Designing a minibinder against AGAP011011-PA

The target is AGAP011011-PA, from the gambiae species complex.

Target sequence: MQLYQGCLFLLFGVWWISFVTSDMRLYPIVTHYDIQANQKYGNCSIQELGEVEWNKTYVIELQIYRTLQDLKAYFSLSVRALDGLIKNSLLSRWIDGCEFVRQPYRERLMKTFYDTVQKNSKIPRCPLKPGDIMILNITPSALPIPVLIPETDFLIEAKTYTRARTELILETHWEGSLMRPEKIKKGGRRKTQ

Starting binder sequence: MTREELRDELEFLFEAFQAAAEEAAGSGKSIRNVIQHDGKTLIIDQDGLRVLDADGEVLLDIDLDPDENYEEQLLANIDEIIDVLQ

A model of the two together, with the target as the first chain:
């Protein structure tokens, strides 16, 4: 009798902990994106997969036209400030793109996001050659977003440049909202610009 | 959230703030992180750190030296920050 009650108490405690932690996640809901490749260096396309706004997958294909010995990547995540403007930079980083793919562990902040993205992606090693195809498979709901960040609107910029940062190769802009499950259940964000 | 879990989350965000501050130093951008926990708000910018309660009253107010490493300064205060966030 007491063993059964002790087991039920433990199961209830585990269930409650699992339920609470699942409800604290932030889901990035992308409302707008723009992706452009410099035609001198390559061509890009993007495909949306999935019907659920909070669990979409974006597949980006970049076809390389020229040999690229090295790349500089810029990543920026900004959120809405207390004054209502989207200007607070939570993360901003220049990365040696080729070195990062070779040794991701040297960029601890970006490695956690890269590990999630690379699982279903095809990322060629440098030097990139004409005819190489890069495939980035991004599921925003799978990204490890810190739970302490409040629900807010975001802007992500991800840009890739030649080694001297003189020519842009690929530019991406992503806009949306970070929402918790409760807000998603109340109707989700409709597309507004 | 346990104290250790809160510490891990804060350490990640402090490292991110330092990285953003390094990039902002080259461009003149202002940076500000807003973090929420248990009804309290932690605000970090290049001048300092504040923790506000749910009514907006200041629970903690620490100056940050822009000539020193931000991550080291934030980590040096992390136990006090956790104490007021919990």
């Amino acid at each position: 009798m007491q063993l059964y009650q002790g087991c039920l108490f433990l199961l209830f405690g585990v269930w409650w902990i699992s339920f609470v932690t699942s409800d604290m996640r932030l889901y990035p809901i992308v409302t707008h994106y723009d992706i452009q490749a410099n035609q001198k260096y390559g061509n890009c396309s993007i495909q949306e997969l999935g019907e659920v706004e909070w669990n979409k997958t974006y597949v980006i294909e970049l076809q390389i036209y020229r040999t690229l010995q090295d790349l500089k990547a810029y990543f920026s995540l900004s959120v809405r400030a207390l004054d209502g403007l989207i200007k607070n930079s939570l993360l901003s980083r220049w990365i040696d793109g080729c070195e990062f793919v070779r040794q991701p562990y040297r960029e601890r902040l970006m490695k956690t996001f890269y590990d999630t993205v690379q699982k279903n992606s095809k990322i060629p090693r440098c030097p990139l050659k004409p005819g190489d195809i890069m495939i980035l498979n991004i599921t925003p709901s799978a990204l490890p977003i810190p739970v302490l960040i409040p629900e807010t609107d975001f802007l992500i910029e991800a840009k890739t440049y030649t080694r001297a940062r003189t020519e842009l190769i690929l530019e991406t802009h992503w806009e949306g909202s970070l929402m918790r499950p409760e807000k998603i259940k109340k109707g989700g964000r409709r597309k507004t610009q | 959230m346990t104290r250790e879990e809160l510490r891990d989350e804060l350490e990640f965000l402090f490292e991110a703030f330092q990285a953003a501050a390094e990039e902002a130093a080259g461009s003149g951008k202002s940076i500000r992180n807003v973090i929420q926990h248990d009804g309290k708000t932690l605000i970090i910018d290049q001048d300092g750190l504040r923790v506000l309660d749910a009514d907006g009253e200041v629970l903690l107010d620490i100056d940050l030296d822009p000539d020193e490493n931000y991550e080291e300064q934030l980590l040096a205060n992390i136990d006090e920050i956790i104490d007021v966030l919990q």

Every structure and effect on binding described here comes from computation, not experiment.

1. We begin with E15→Q, A16→V and N33→E. In the binder's first helix, E15 forms a salt bridge with target R108, and both E15 and A16 touch target L109. N33, on the first strand, rests against target L90. The computed call is that binding is flat. Q15 hydrogen-bonds to R108, V16 still meets L109, and E33 has no lasting partner. The binder shifts, and its L6 and L10 leave target L148. The hydrogen bond may partly replace the salt bridge. The starting design remains the baseline, the best design so far, on which each variant is built.

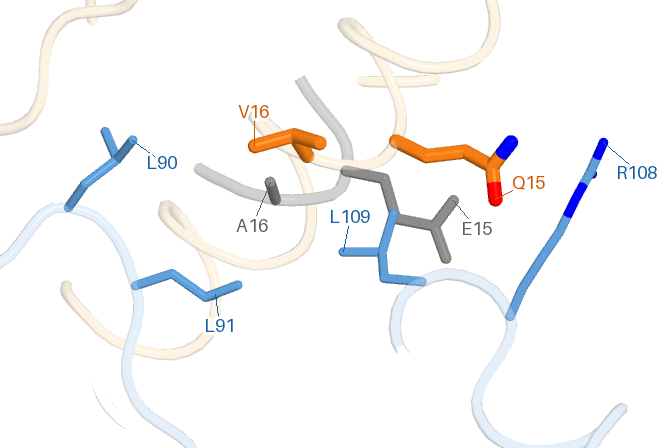
A16→V and E15→Q are shown near target L90, L91, R108 and L109, with old side chains gray, new ones orange and target residues blue. The close-ups each come from a single predicted structure, whose polar contacts are dashed; the text goes by what most predictions agree on, which may be fewer bonds.

2. E9→Q changes a helix residue that lies against target V147 and L148 and hydrogen-bonds to the V147 backbone. If it is introduced, the predicted verdict for binding is no change. Q9 keeps that bond and touches target P146 and L148, while binder R32 and V34 lose contacts with target N88 and L82. Hydrogen bonding probably matters more than charge at position 9. The baseline keeps E9.

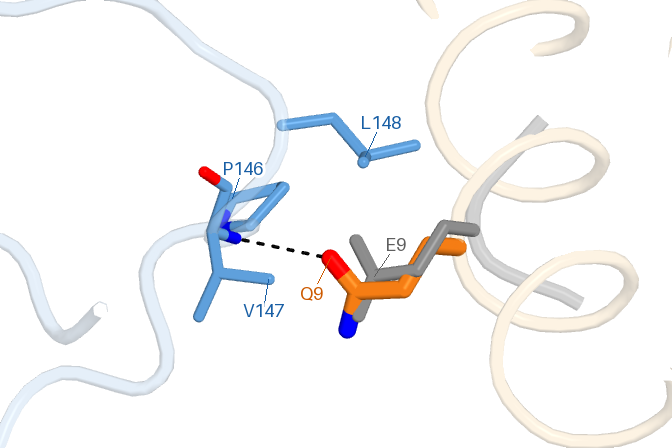
E9→Q is shown beside target P146, V147 and L148.

3. E23→V replaces a first-helix glutamate that touches S92 and R93 on a target strand and hydrogen-bonds to the backbone of target W94. The modelled outcome is a gain in binding. V23 retains only the S92 contact, and binder R32 eases away from target N88. The contacts alone do not explain the gain, though a small nonpolar group may be cheaper to shield from water than a carboxylate. V23 enters the baseline.

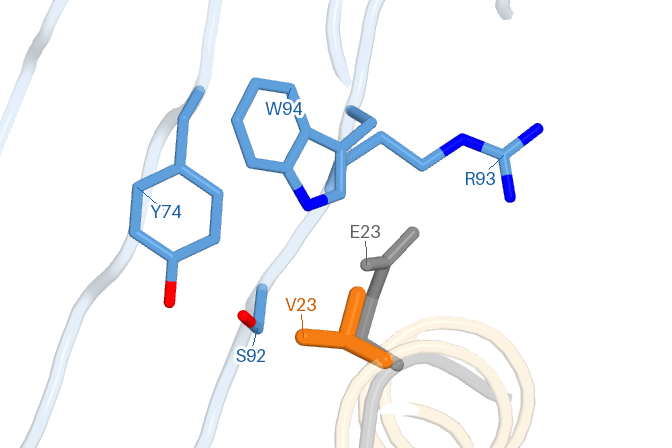
E23→V is shown with target Y74, S92, R93 and W94.

4. Next come L6→I, V34→A and I35→V. Binder L6, in the first helix, and I35, in the first strand, both contact target L148, while V34 only grazes target N88 and P150. Under these substitutions, the interface is predicted to become weaker. No reliable bound structure emerges. Shortening the strand residues and reshaping L6 may loosen the fit around L148, but their effects cannot be separated. The baseline stands.

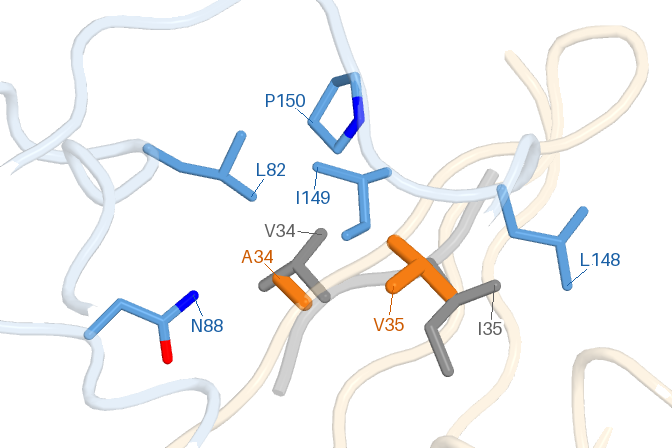
V34→A and I35→V appear with target L82, N88, L148, I149 and P150.

5. This variant combines L6→I, E9→L and N33→Q. In the baseline, L6 meets target L148, E9 bonds to the backbone of target V147, and N33 touches target L90. Predicted affinity, with the baseline as reference, decreases sharply, and the binder's placement becomes uncertain. A leucine side chain cannot make the hydrogen bond that glutamate and glutamine both supply, which is one plausible cause. None of the three is kept.

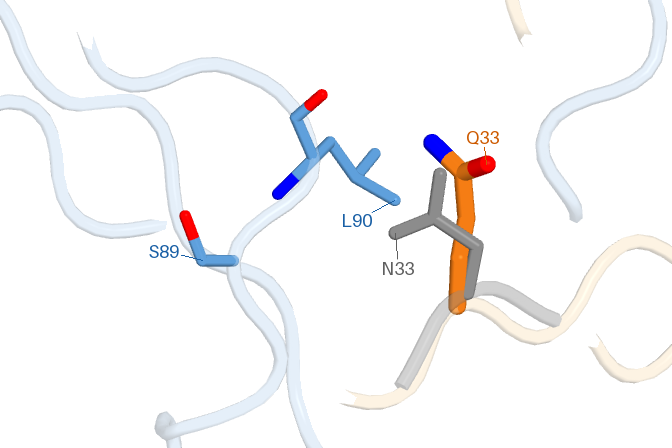
N33→Q is laid onto the earlier design's pose, beside target S89 and L90.

6. A16→I enlarges a small binder side chain facing L109 on a target helix. Here the computed call is that binding is far down, with no dependable structure to inspect. Valine is tolerated in variant 1, although with other substitutions and a shifted pose. Space is therefore probably limited, and isoleucine may exceed it. A16 stays.

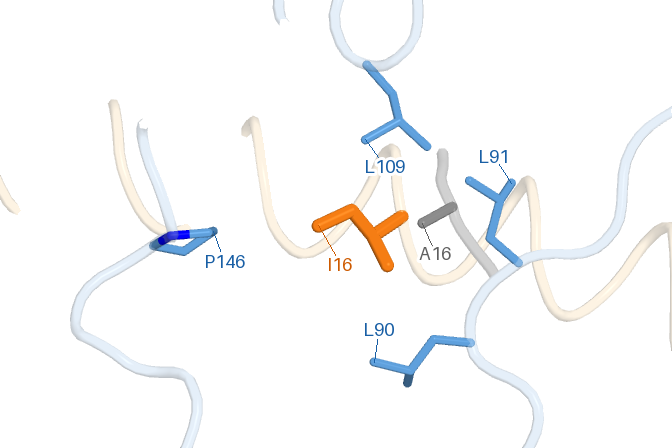
A16→I is shown among target L90, L91, L109 and P146.

7. E9→M and E15→D alter the binder's hydrogen bond to the backbone of target V147 and its salt bridge to target R108. If both are introduced, the expected verdict is severe impairment. The new contacts cannot be assigned. Methionine is a poor hydrogen-bond partner, and aspartate keeps the charge with less reach, so either could contribute. The baseline is unchanged.

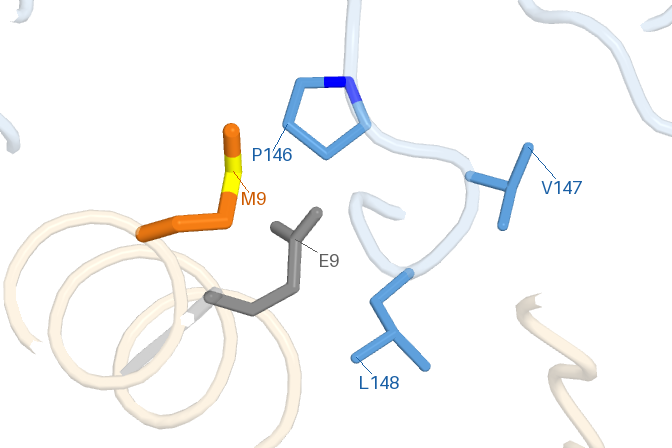
E9→M appears next to target P146, V147 and L148.

8. L10→I exchanges a binder leucine that touches target L148 for its isomer. The predicted outcome is a large loss of binding, and no trustworthy complex results. Isoleucine branches closer to the backbone and suits a helix less well, so it may disturb either the binder's own packing or its fit to L148. Equal size does not mean equal shape. L10 is retained.

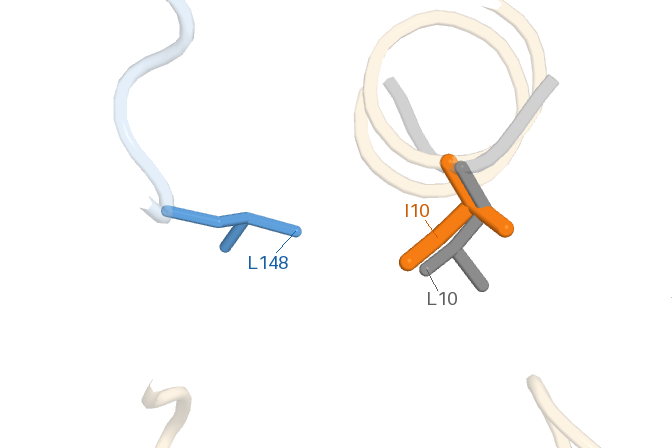
L10→I is shown with target L148.

9. Consider E15→G with R32→E. Binder E15 pairs with target R108 and leans on L109, while R32, in a binder loop, brushes target N88 and S89. Under this pair, the modelled interface becomes weaker, and its geometry is unresolved. Glycine removes the salt-bridging side chain and tends to destabilize helices, though the charge reversal at position 32 may also matter. Neither is carried forward.

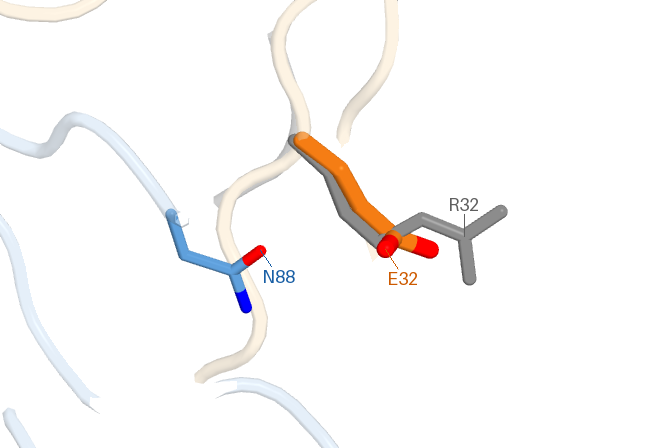
R32→E is superimposed on the earlier design's pose, near target N88.

10. E9→Q is now paired with E15→F. The original glutamates engage target V147 and L148, and target R108 and L109, respectively. Relative to the baseline, computed affinity decreases greatly, and the binder has no clear position. Since E9→Q alone is neutral in the starting design, suspicion falls mainly on F15, which is bulky and cannot form a salt bridge. Both glutamates stay.

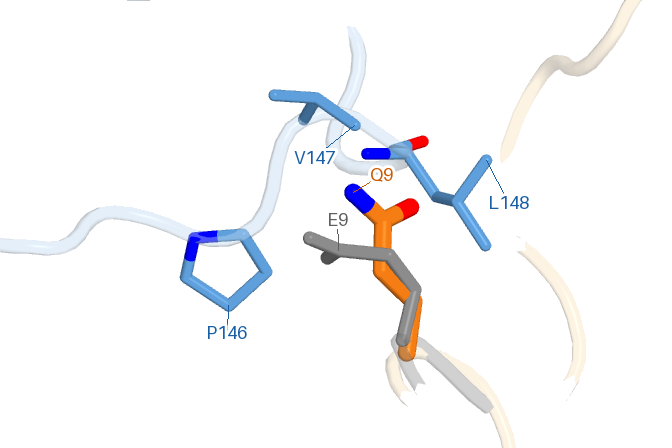
E9→Q is overlaid on the earlier design's pose, with target P146, V147 and L148.

11. M1→W changes the binder's first residue, which lies in a loop and touches target L148. The call from the prediction is that binding is down steeply. Without a credible structure the cause is uncertain, but a rigid indole may not fit where flexible methionine does. The baseline keeps M1.

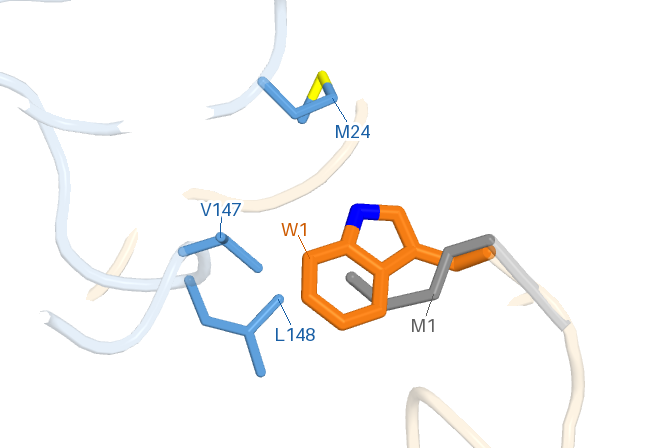
M1→W is laid onto the earlier design's pose, near target M24, V147 and L148.

12. L6→I and V34→A return, this time with E71→R. Binder L6 contacts target L148, V34 skims target N88 and P150, and E71, in the second helix, has no persistent target contact. With these introduced, the predicted verdict is strong impairment, with no settled binding mode. Every variant containing L6→I does worse than its baseline, which suggests that leucine's shape matters, but none isolates it. The baseline holds.

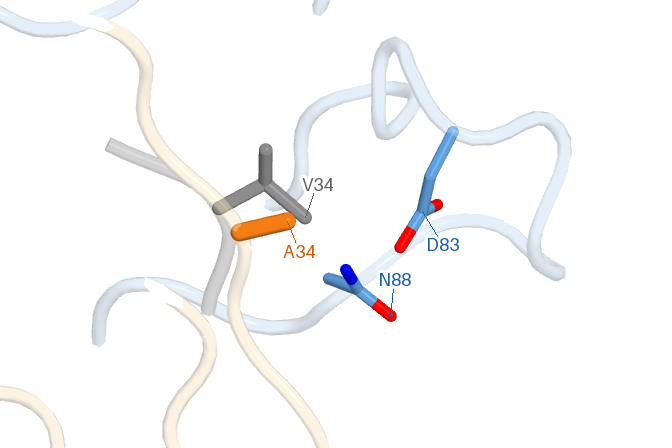
V34→A is shown with target D83 and N88.

13. E15→Q and E71→G remove two binder charges, one paired with target R108 and one without a regular target partner. The computed outcome is a large loss of binding, and the contacts cannot be read reliably. Q15 is tolerated in variant 1, so glycine may be weakening the second helix and harming the interface indirectly. The backgrounds differ, however, so Q15 is not cleared. Neither is adopted.

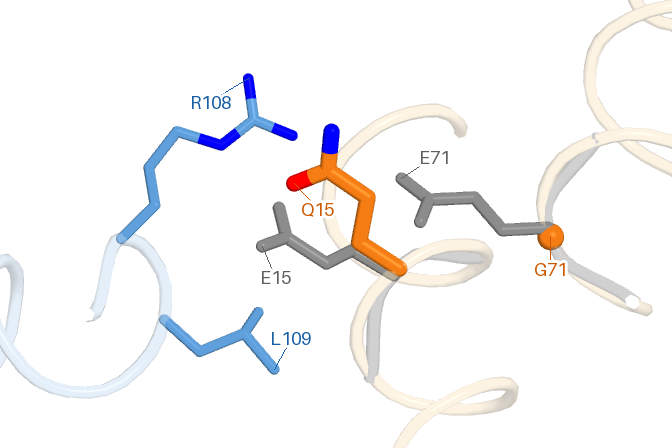
E15→Q and E71→G are placed on the earlier design's pose, with target R108 and L109.

14. F12→I and A20→S both lie in the binder's first helix. F12 rests on target L109 and P146, while A20 only just reaches target S89 and S92. Under this pair, the interface is predicted to become stronger. S20 hydrogen-bonds to the S92 backbone, and I12 now touches target R108. Binder E11 gains a salt bridge to R108, L13 reaches target I149, and E15 trades target L109 for E107, while E22 loses its salt bridge to target R93. The new hydroxyl plausibly helps anchor the helix to the target strand, but neither substitution is tested alone. Both enter the baseline.

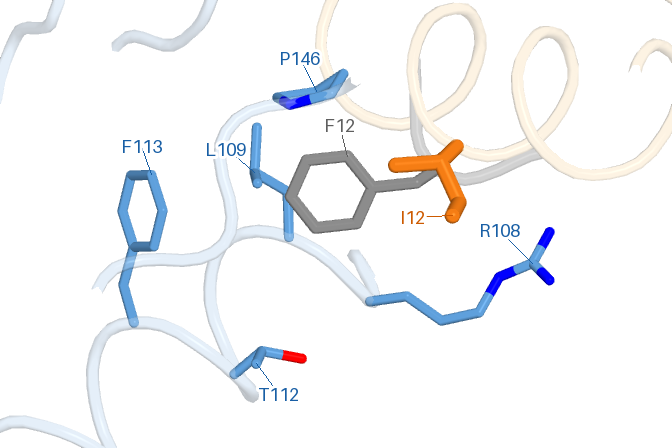
F12→I is shown among target R108, L109, T112, F113 and P146.

15. I12→F restores the aromatic ring, alongside I35→L and D45→E. Binder I12 touches target R108, I35 touches target L148, and D45, on the second strand, makes no stable target contact. Against the baseline, predicted affinity increases greatly. F12 spans target L109, F113 and P146, L35 reaches both L148 and I149, and E45 still lacks a partner. Binder M1, E9 and E15 add contacts with target V147, P146 and L109, respectively, while the E11 salt bridge disappears. More complete hydrophobic packing is the likely reason, though the credit cannot be divided. All three are carried forward, together with S20 and V23.

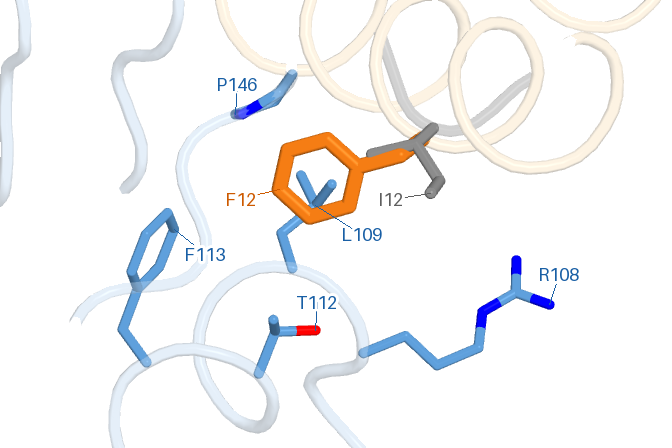
I12→F is shown among target R108, L109, T112, F113 and P146.

16. A19→S and R32→K change two lightly engaged binder residues. A19 grazes target L91, S92, R93 and L109, and R32 brushes target L82 and N88. The modelled call is that binding is flat. S19 hydrogen-bonds to R93 and the S92 backbone. K32 forms a salt bridge with target D83, and its backbone bonds to N88. However, binder S20 loses its bond to target S89, and binder E22 loses the R93 salt bridge, which is present again in the baseline. The gains and losses may simply cancel, and neither substitution is kept.

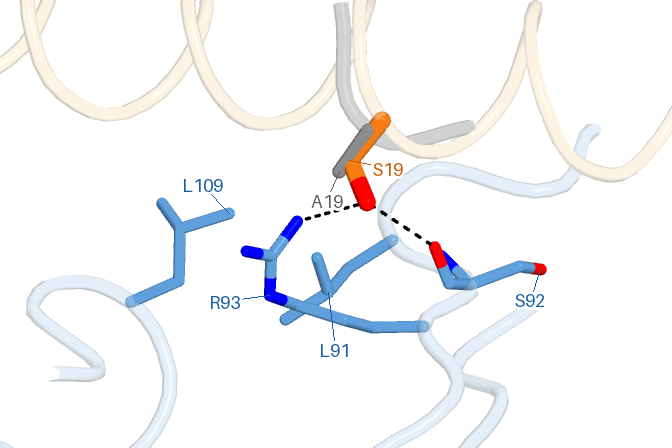
A19→S appears with target L91, S92, R93 and L109.

The best design overall is variant 15, with far better predicted binding than the start. Its net substitutions are A20→S, E23→V, I35→L and D45→E.

Final binder sequence: MTREELRDELEFLFEAFQASAEVAAGSGKSIRNVLQHDGKTLIIEQDGLRVLDADGEVLLDIDLDPDENYEEQLLANIDEIIDVLQ

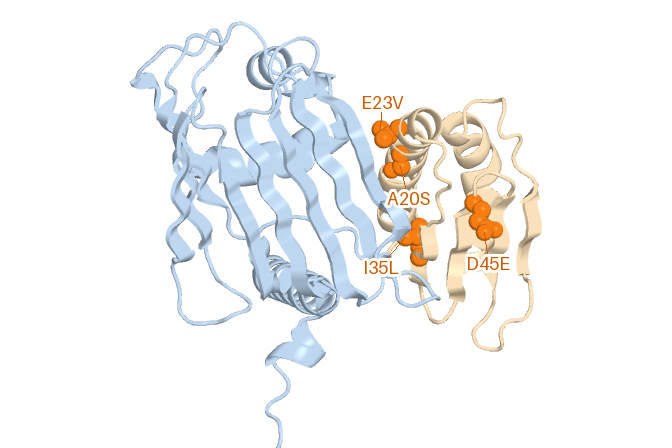
The final complex is shown with the target pale blue, the binder pale orange and the side chains that differ from the start as orange spheres.

The predictions favor a closely fitted hydrophobic surface around the target loop from P146 to P150. Binder M1, L6, L10, L13 and L35 surround target L148, and the backbone of binder Q36 pairs with the backbone of that residue. Position 9 appears to need a side chain, such as glutamate or glutamine, that can hydrogen-bond to the backbone of target V147.

Against the target helix, the favored binder offers an aromatic F12 that links target L109 and F113 with P146, a glutamate at 15 to reach target R108, and a small residue at 16. Along the target strand, it uses a small hydroxyl side chain at 20 and valine at 23, with E22 meeting target R93 and N33 meeting target L90.

The predictions most directly disfavor tryptophan at binder position 1 and isoleucine at 10 or 16. Combined substitutions also caution against isoleucine at 6, nonpolar residues at 9, aspartate or phenylalanine at 15, shortening 34 and 35 together, and glycine within the helices. Extra polar contacts bring no expected benefit in variant 16, where they displace existing ones.